User: The target is a ribosomal protein eL8/eL30/eS12/Gadd45 domain-containing protein from Limosilactobacillus.

Target sequence: MIKNKRQTMNLLGIARRAQKVVSGEATVLKAIQTQSVRLVFLAQDAGSATSKKFNDKCAYYNVPLNQSFTKLELSQAIGQSRTVIGITQSGFARKFEELLAMD

Starting nanobody, numbered sequentially: QVQLVESGGGLVQAGGSLRLSCAASGRTSSIYNVGWFRQAPGKERDIVAAIRWSSGSPYYADSVKGRFTISRDNAKNTVYLQMNSLKPEDTAVYYCNALVRTRNPGSWLSSWGQGTQVTVSS

The two are predicted to dock like this:
């Protein structure tokens, strides 16, 4: 169970409105490679090939990764249907990691 | 949990060398990745190099390729950053970061060290 689910989802909405979110597989993959994201959310129910790709890339570029929320949950938080979301600002990323560390 | 302790920072003249150490303790079996980051005043904390804990495969930022080498001593749970041909623009606080597995499968979160100052004078 994710203890800070509502707080995390609310913060995703705030980060999106502040334009500190990138989303979509191609866009987030590029952002990982260019080091313009600080934290990645990947849908818990992403396919195995997609999961392996993002896990490997995040590991290679030392980007923290969360895979605790379904595609539906992530999509509702940012108002778009998305399997993967990247946080581009370090301040937001630190706050997310604080919330996620309380699991 | 994982604790990280950096050491090896200091003052060095341009062209010189320093070796940073990051000693990991605690639940070190949960470490997935270790990276070195640096932060100059007024700037974001940017990645310098990273190493995959299991394989030792390295990554380097373009600004340090050929000058810096990241390595791991498995027996000591310690990651090193050998910094050669240092330039004044390498001046920063250097932080060790570990990506640590959580109880949620497929998730890794950051654990940070305290930082060590590197100052490169001309």
């Amino acid at each position: 169970m994710i203890k800070n689910k509502r707080q995390t989802m609310n913060l995703l909405g705030i980060a999106r409105r502040a334009q500190k979110v990138v989303s979509g597989e191609a866009t987030v993959l590029k952002a990982i490679q260019t080091q313009s994201v600080r934290l990645v959310f990947l849908a818990q129910d992403a396919g195995s090939a997609t999961s392996k790709k993002f896990n490997d890339k995040c590991a290679y570029y030392n980007v923290p990764l969360n895979q605790s929320f379904t595609k539906l949950e992530l999509s509702q938080a940012i108002g778009q249907s998305r399997t993967v979301i990247g946080i581009t600002q370090s301040g937001f990323a630190r706050k997310f990691e604080e919330l996620l560390a309380m699991d | 949990q994982v604790q990280l302790v950096e050491s090896g920072g200091g003052l060095v003249q341009a062209g010189g060398s320093l070796r940073l150490s990051c000693a990991a303790s605690g639940r070190t079996s949960s470490i997935y990745n270790v990276g070195w980051f640096r932060q100059a005043p007024g700037k974001e904390r940017d990645i310098v190099a990273a190493i995959r804990w299991s394989s030792g495969s390295p990554y380097y930022a373009d600004s340090v390729k050929g000058r810096f080498t990241i390595s791991r001593d498995n027996a000591k749970n310690t990651v090193y950053l050998q910094m050669n041909s240092l330039k004044p623009e390498d001046t920063a606080v250097y932080y060790c970061n570990a990506l640590v597995r959580t109880r949620n499968p497929g998730s890794w979160l950051s654990s940070w060290g305290q930082g060590t100052q590197v100052t490169v004078s001309s």

Advisor: All structures and changes in binding described here are computed, not measured.

User: The binder's Leu99, in CDR3, rests against the target's Asn62, Val63 and Pro64. Is leucine 99 to valine a neutral change for binding?

Advisor: No, it's predicted to be highly detrimental, and no reliable complex emerges. Valine is shorter and branches nearer the backbone, so it may fail to reach this patch. The starting design stays the baseline.

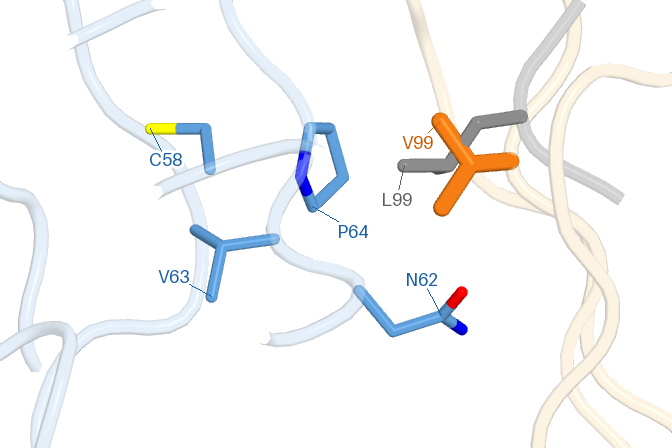
Leucine 99 to valine near target Asn62, Val63 and Pro64, with the old side chain gray, the new one orange and target residues blue. These views use one predicted model apiece and draw its polar contacts as dashes; the text goes by what most predictions agree on, which may be fewer bonds.

User: The binder's Tyr59 lies against target Tyr60 and Tyr61. What happens to affinity with tyrosine 59 to tryptophan plus leucine 99 to asparagine?

Advisor: Predicted affinity falls sharply, again without a trustworthy pose. Either mutation could be responsible, though the valine result makes losing Leu99 a plausible cause.

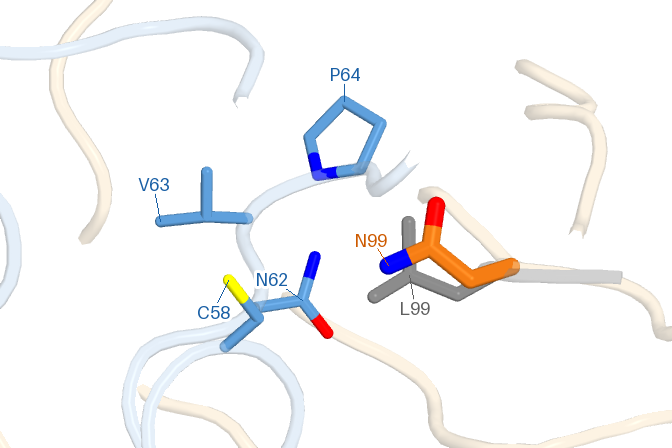
Leucine 99 to asparagine, overlaid on the earlier pose beside target Asn62, Val63 and Pro64.

User: Would tyrosine 59 to asparagine alone, replacing that same ring, make the binder better?

Advisor: Probably not; predicted binding looks about unchanged. Asn59 still touches target Tyr60 but loses Tyr61, while the binder's Phe37 picks up target Asn62. The ring seems dispensable, but the baseline stays.

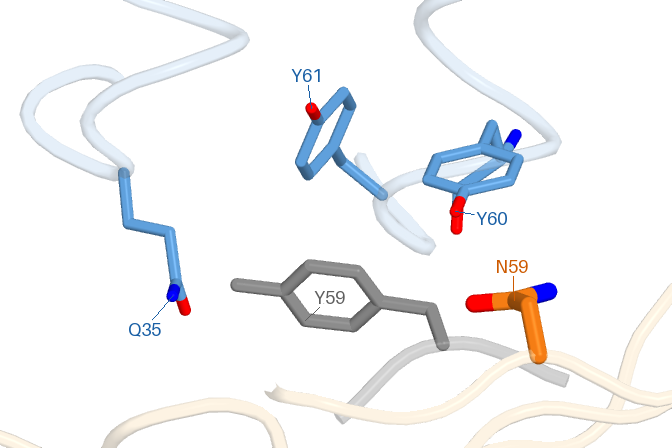
Tyrosine 59 to asparagine, with target Gln35, Tyr60 and Tyr61.

User: Binder Ala50 touches target Asn62, and binder Leu109 touches target Glu97 and Leu100. Is alanine 50 to glycine with leucine 109 to arginine worth synthesizing for tighter binding?

Advisor: No, it's predicted to bind far worse, with no dependable docking. Glycine removes a side chain and arginine puts a charge by a hydrophobic residue. Either might hurt.

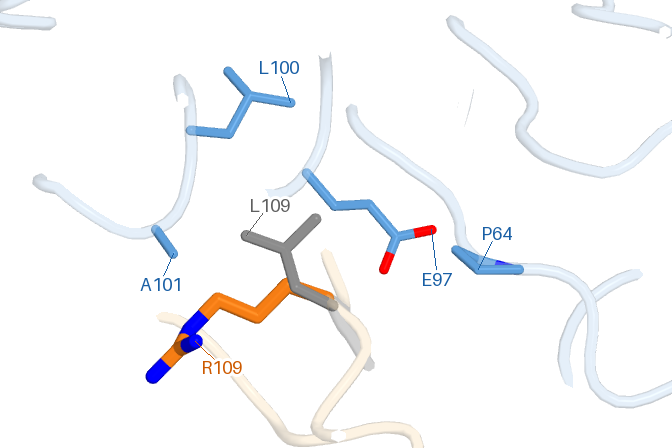
Leucine 109 to arginine, with target Glu97, Leu100 and Ala101.

User: Binder Ser110 hydrogen-bonds to target Glu97, and Ala50 still touches Asn62. Is alanine 50 to phenylalanine with serine 110 to tyrosine neutral?

Advisor: No, it's predicted to be beneficial, and both mutations enter the baseline. Phe50 contacts target Tyr61 and Asn62. Tyr110 hydrogen-bonds to the Asn62 backbone and lies against Asn62, Pro64 and Glu97. The binder's Arg52 also gains a bond to the target's Tyr60 backbone. The rings may fill empty space, but this round can't apportion credit.

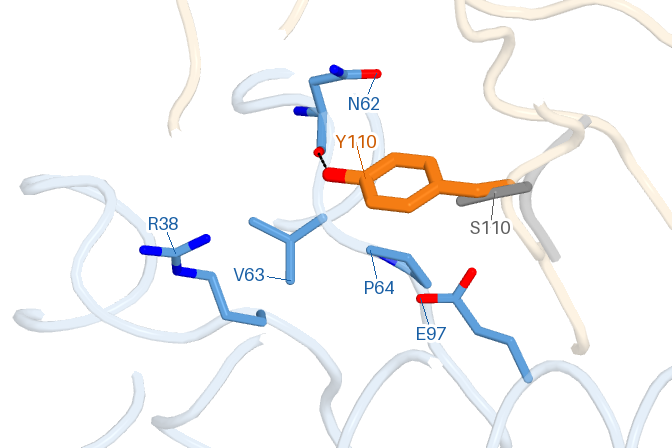
Serine 110 to tyrosine, with target Asn62, Pro64 and Glu97.

User: Binder Asn33 hydrogen-bonds to target Asn62 and the Ala59 backbone, and Phe50 meets Tyr61 and Asn62. What happens to affinity with asparagine 33 to methionine plus phenylalanine 50 to tryptophan?

Advisor: It falls in the prediction. Both new residues touch Asn62, but position 33's hydrogen bonds and position 50's Tyr61 contact disappear. Lost polar pairing or an oversized ring could explain it.

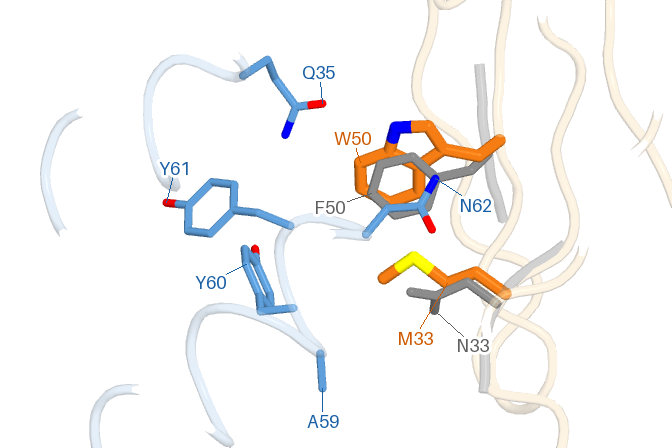
Asparagine 33 to methionine and phenylalanine 50 to tryptophan, with target Ala59, Tyr61 and Asn62.

User: Binder Ser107 only grazes target Leu65 and Asn66. Would serine 107 to leucine make the binder better?

Advisor: Probably, yes: predicted binding improves, and Leu107 joins the baseline. It settles against target Asn66 and Leu100, plausibly burying hydrophobic surface that serine is too small to cover. Nearby, binder Leu109 trades target Leu100 for Glu97, and binder Asn97 gains a hydrogen bond to target Asn62.

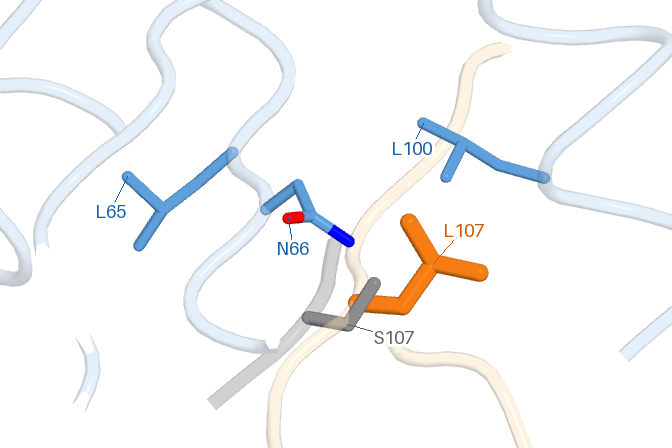
Serine 107 to leucine, with target Leu65, Asn66 and Leu100.

User: With binder Asn33 bonded to target Ala59 and Asn62, and Leu107 against Asn66 and Leu100, is asparagine 33 to lysine plus leucine 107 to methionine worth making?

Advisor: No, it probably binds far worse; the prediction finds no convincing arrangement. Methionine is the milder swap, so I suspect the long, charged lysine, but neither is tested alone.

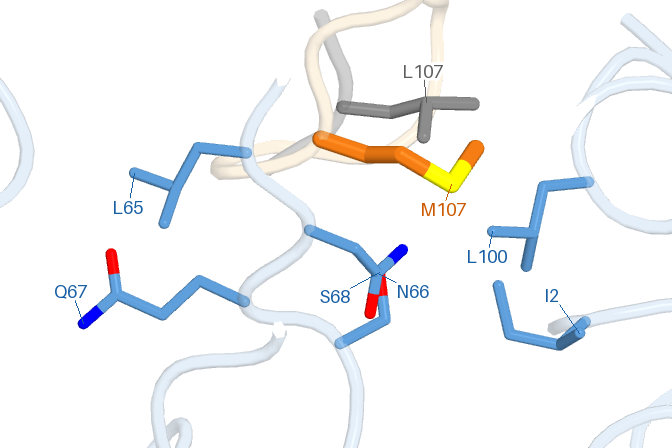
Leucine 107 to methionine, with target Leu65, Asn66 and Leu100.

User: Binder Tyr32 leans on target Ala59, and Phe50 now spans Tyr60, Tyr61 and Asn62. Is tyrosine 32 to asparagine with phenylalanine 50 to threonine neutral?

Advisor: No, it's strongly detrimental in the model. Asn32 hydrogen-bonds to the Ala59 backbone, but Thr50 reaches only Asn62. The new bond apparently can't offset the loss of aromatic packing at one or both positions.

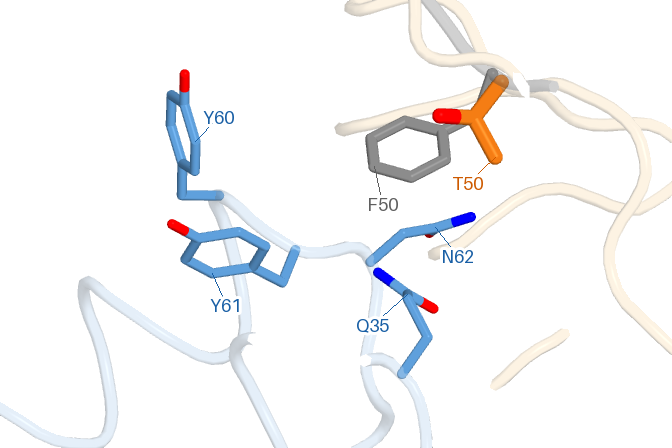
Phenylalanine 50 to threonine, with target Tyr60, Tyr61 and Asn62.

User: Binder Tyr110 bonds to the target's Asn62 backbone and touches Asn62 and Pro64. What happens to affinity with tyrosine 110 to arginine?

Advisor: Predicted affinity holds steady. Arg110 keeps the backbone bond and Pro64 contact and also bonds to the Asn62 side chain, while binder Asn97 loses its bond there. A ring appears unnecessary at 110, though the baseline keeps tyrosine.

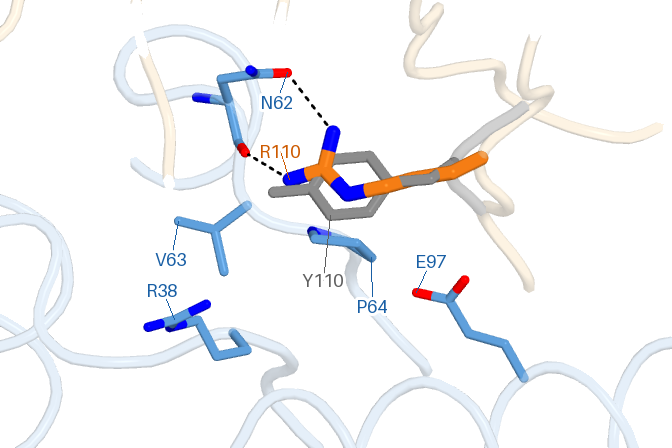
Tyrosine 110 to arginine, with target Asn62, Pro64 and Glu97.

User: Back to binder Asn33, bonded to target Ala59 and Asn62, and Phe50, against Tyr60 through Asn62. Would asparagine 33 to histidine with phenylalanine 50 to asparagine improve the binder?

Advisor: Probably not; predicted binding looks far worse. His33 bonds to the Ala59 and Tyr60 backbones but no longer to Asn62. Asn50 loses both tyrosines, and binder Arg52 loses its bond to Tyr60. This resembles the Thr50 round, hinting that the ring matters, although histidine may share the blame.

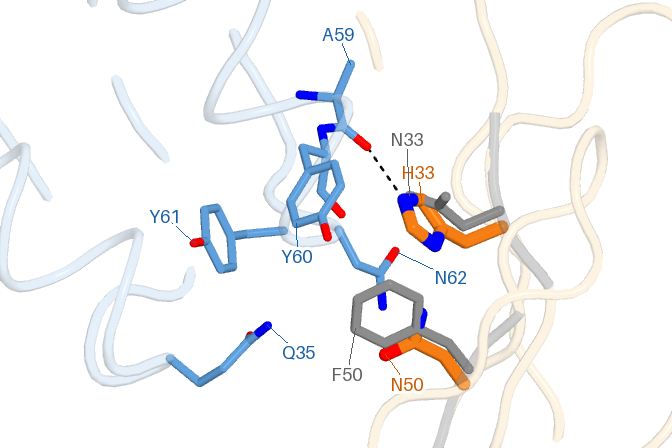
Asparagine 33 to histidine and phenylalanine 50 to asparagine, with target Ala59, Tyr60, Tyr61 and Asn62.

User: Binder Asn104 just brushes target Ser68 and Asp103. Binder Trp108 covers target Asn55, Cys58, Ala59 and Leu65, and pairs backbones with Leu65. Is asparagine 104 to isoleucine with tryptophan 108 to tyrosine worth synthesizing?

Advisor: No, it's expected to bind worse. Ile104 touches Asp103. Tyr108 keeps its Leu65 interactions and hydrogen-bonds to Asn55, but leaves Cys58 and Ala59. The smaller ring may underfill this site, or a greasy isoleucine may sit poorly beside aspartate.

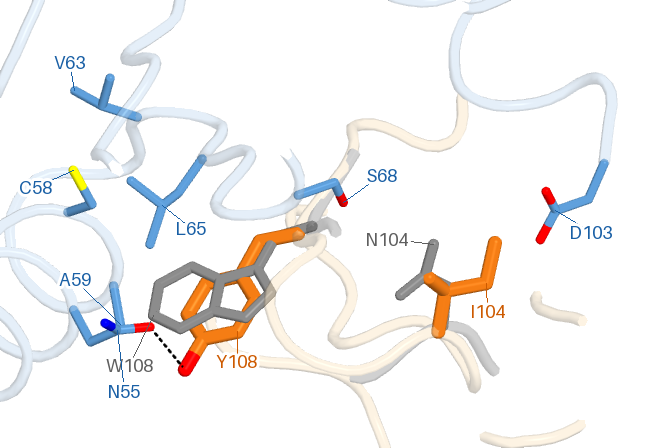
Tryptophan 108 to tyrosine and asparagine 104 to isoleucine, with target Asn55, Cys58, Ala59, Leu65 and Asp103.

User: Is phenylalanine 50 to aspartate alone neutral, at the binder's contact with target Tyr60, Tyr61 and Asn62?

Advisor: No, it's predicted to be very detrimental. The nanobody docks differently, with Asp50 near the target's likewise negative Glu97. A small charged group probably can't replace a ring against the tyrosines, and the new pose adds possible repulsion.

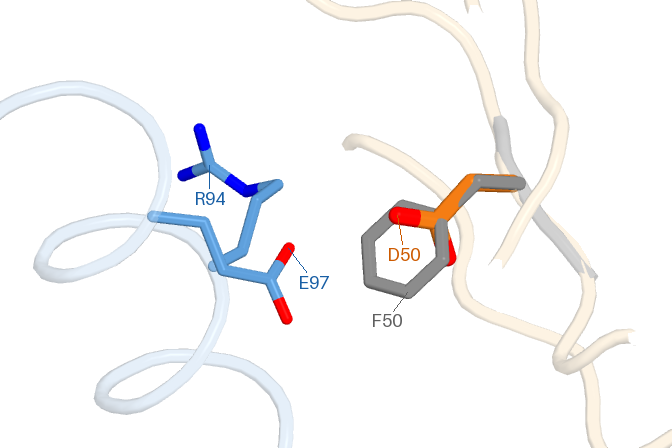
Phenylalanine 50 to aspartate, with the old binder overlaid on the new pose near target Arg94 and Glu97.

User: Binder Arg52 lies along target Tyr60 and hydrogen-bonds to its backbone. What happens to affinity with arginine 52 to histidine?

Advisor: Computed affinity falls, so Arg52 stays. His52 keeps both interactions. Binder Asn97 loses its bond to target Asn62, but that also happens harmlessly with Arg110, so the contacts don't explain the drop.

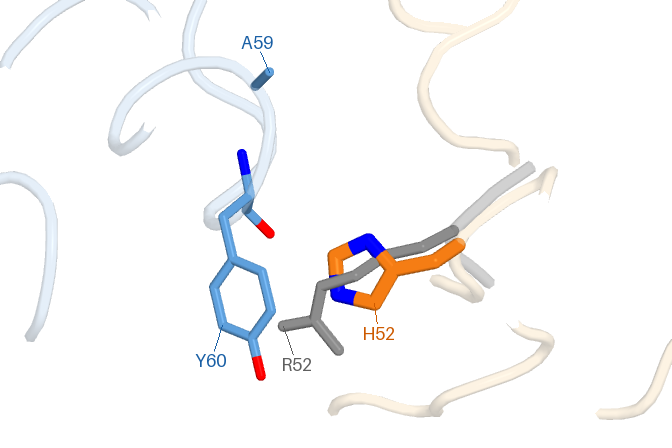
Arginine 52 to histidine, with target Ala59 and Tyr60.

User: Binder Leu99 still sits on target Asn62, Val63 and Pro64. Would leucine 99 to aspartate make the binder better?

Advisor: Probably not; it looks far worse, and no credible complex is predicted. Burying a charge here is likely costly. Since valine also fares badly, leucine's shape seems to matter along with its hydrophobicity.

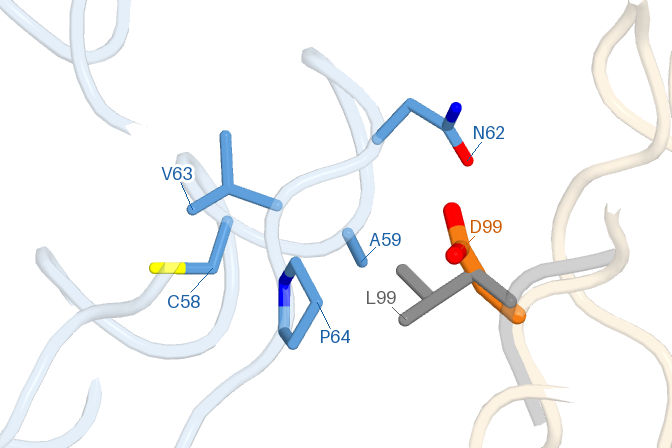
Leucine 99 to aspartate, overlaid on the earlier pose beside target Asn62, Val63 and Pro64.

User: Binder Tyr59 now touches target Gln35, and Asn104 remains at the fringe of Ser68 and Asp103. Is tyrosine 59 to histidine with asparagine 104 to aspartate worth making?

Advisor: No, predicted binding is worse. His59 shifts to target Tyr60, Asp104 only skims Ser68, and binder Arg45 loses its backbone bond to target Arg38. Asn59 loses that bond too without harm, so repulsion between Asp104 and target Asp103 is a possible, unproven cause.

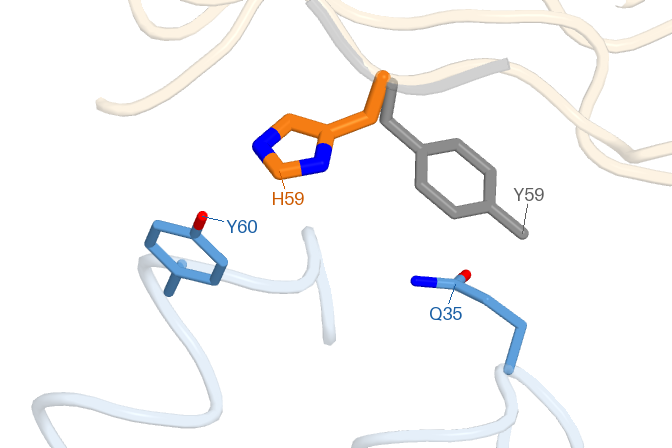
Tyrosine 59 to histidine, with target Gln35 and Tyr60.

User: Is tyrosine 110 to serine, reverting the binder residue that meets target Asn62 and Pro64, a neutral change?

Advisor: Yes, about neutral in the prediction, and the baseline keeps Tyr110. Ser110 resumes hydrogen bonding to target Glu97, which may compensate. This suggests that Phe50 supplies most of the earlier gain from the pair.

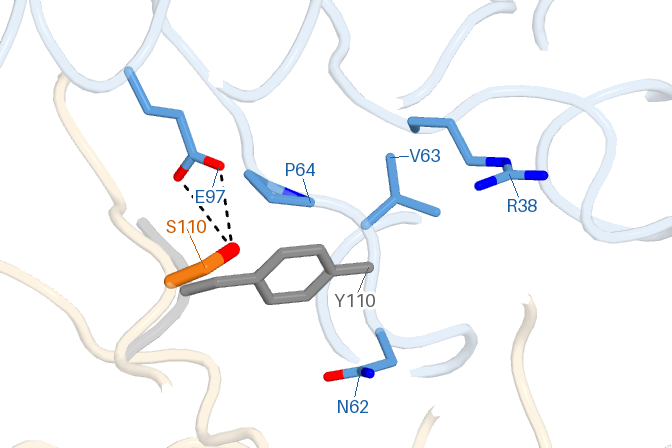
Tyrosine 110 to serine, with target Asn62, Pro64 and Glu97.

User: Which design is best overall, and what does this target want?

Advisor: The best carries alanine 50 to phenylalanine, serine 107 to leucine and serine 110 to tyrosine. It's predicted to bind far better than the start, with a confidently modelled interface.

Final sequence: QVQLVESGGGLVQAGGSLRLSCAASGRTSSIYNVGWFRQAPGKERDIVAFIRWSSGSPYYADSVKGRFTISRDNAKNTVYLQMNSLKPEDTAVYYCNALVRTRNPGLWLYSWGQGTQVTVSS

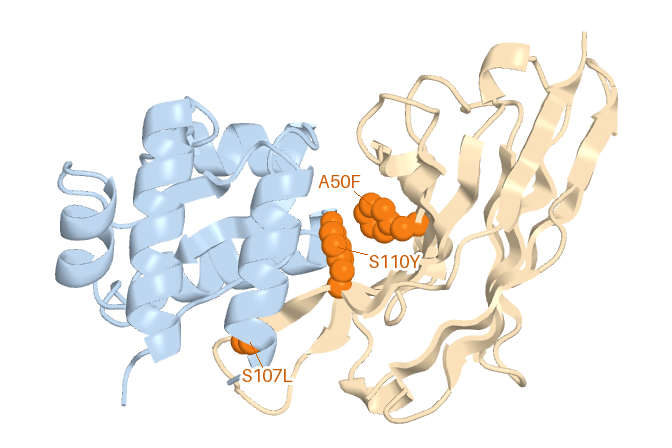
The final complex, with the target pale blue, the binder pale orange and side chains that differ from the start as orange spheres.

The predictions favor well-fitted hydrophobic side chains around the target's stretch from Ala59 to Asn66. The clearest cases are binder Leu99 on Asn62, Val63 and Pro64, Phe50 against Tyr60, Tyr61 and Asn62, and Leu107 against Asn66 and Leu100. They also favor Arg52 over histidine beside Tyr60.

Binder Asn33, which hydrogen-bonds to Ala59 and Asn62, looks worth keeping, as do the broad Trp108 ring over Cys58 and Leu65, Tyr32 and Leu109, although these change only in paired mutations. The framework's Asp46 salt bridge to target Arg38 is modelled but untested. There is more freedom at binder position 110, which accepts serine, tyrosine or arginine, and position 59 tolerates asparagine in the starting design.

The predictions argue against shortening Leu99, putting aspartate at 50 or 99, and trading aromatic packing for small polar groups at 50, even when a new hydrogen bond appears elsewhere.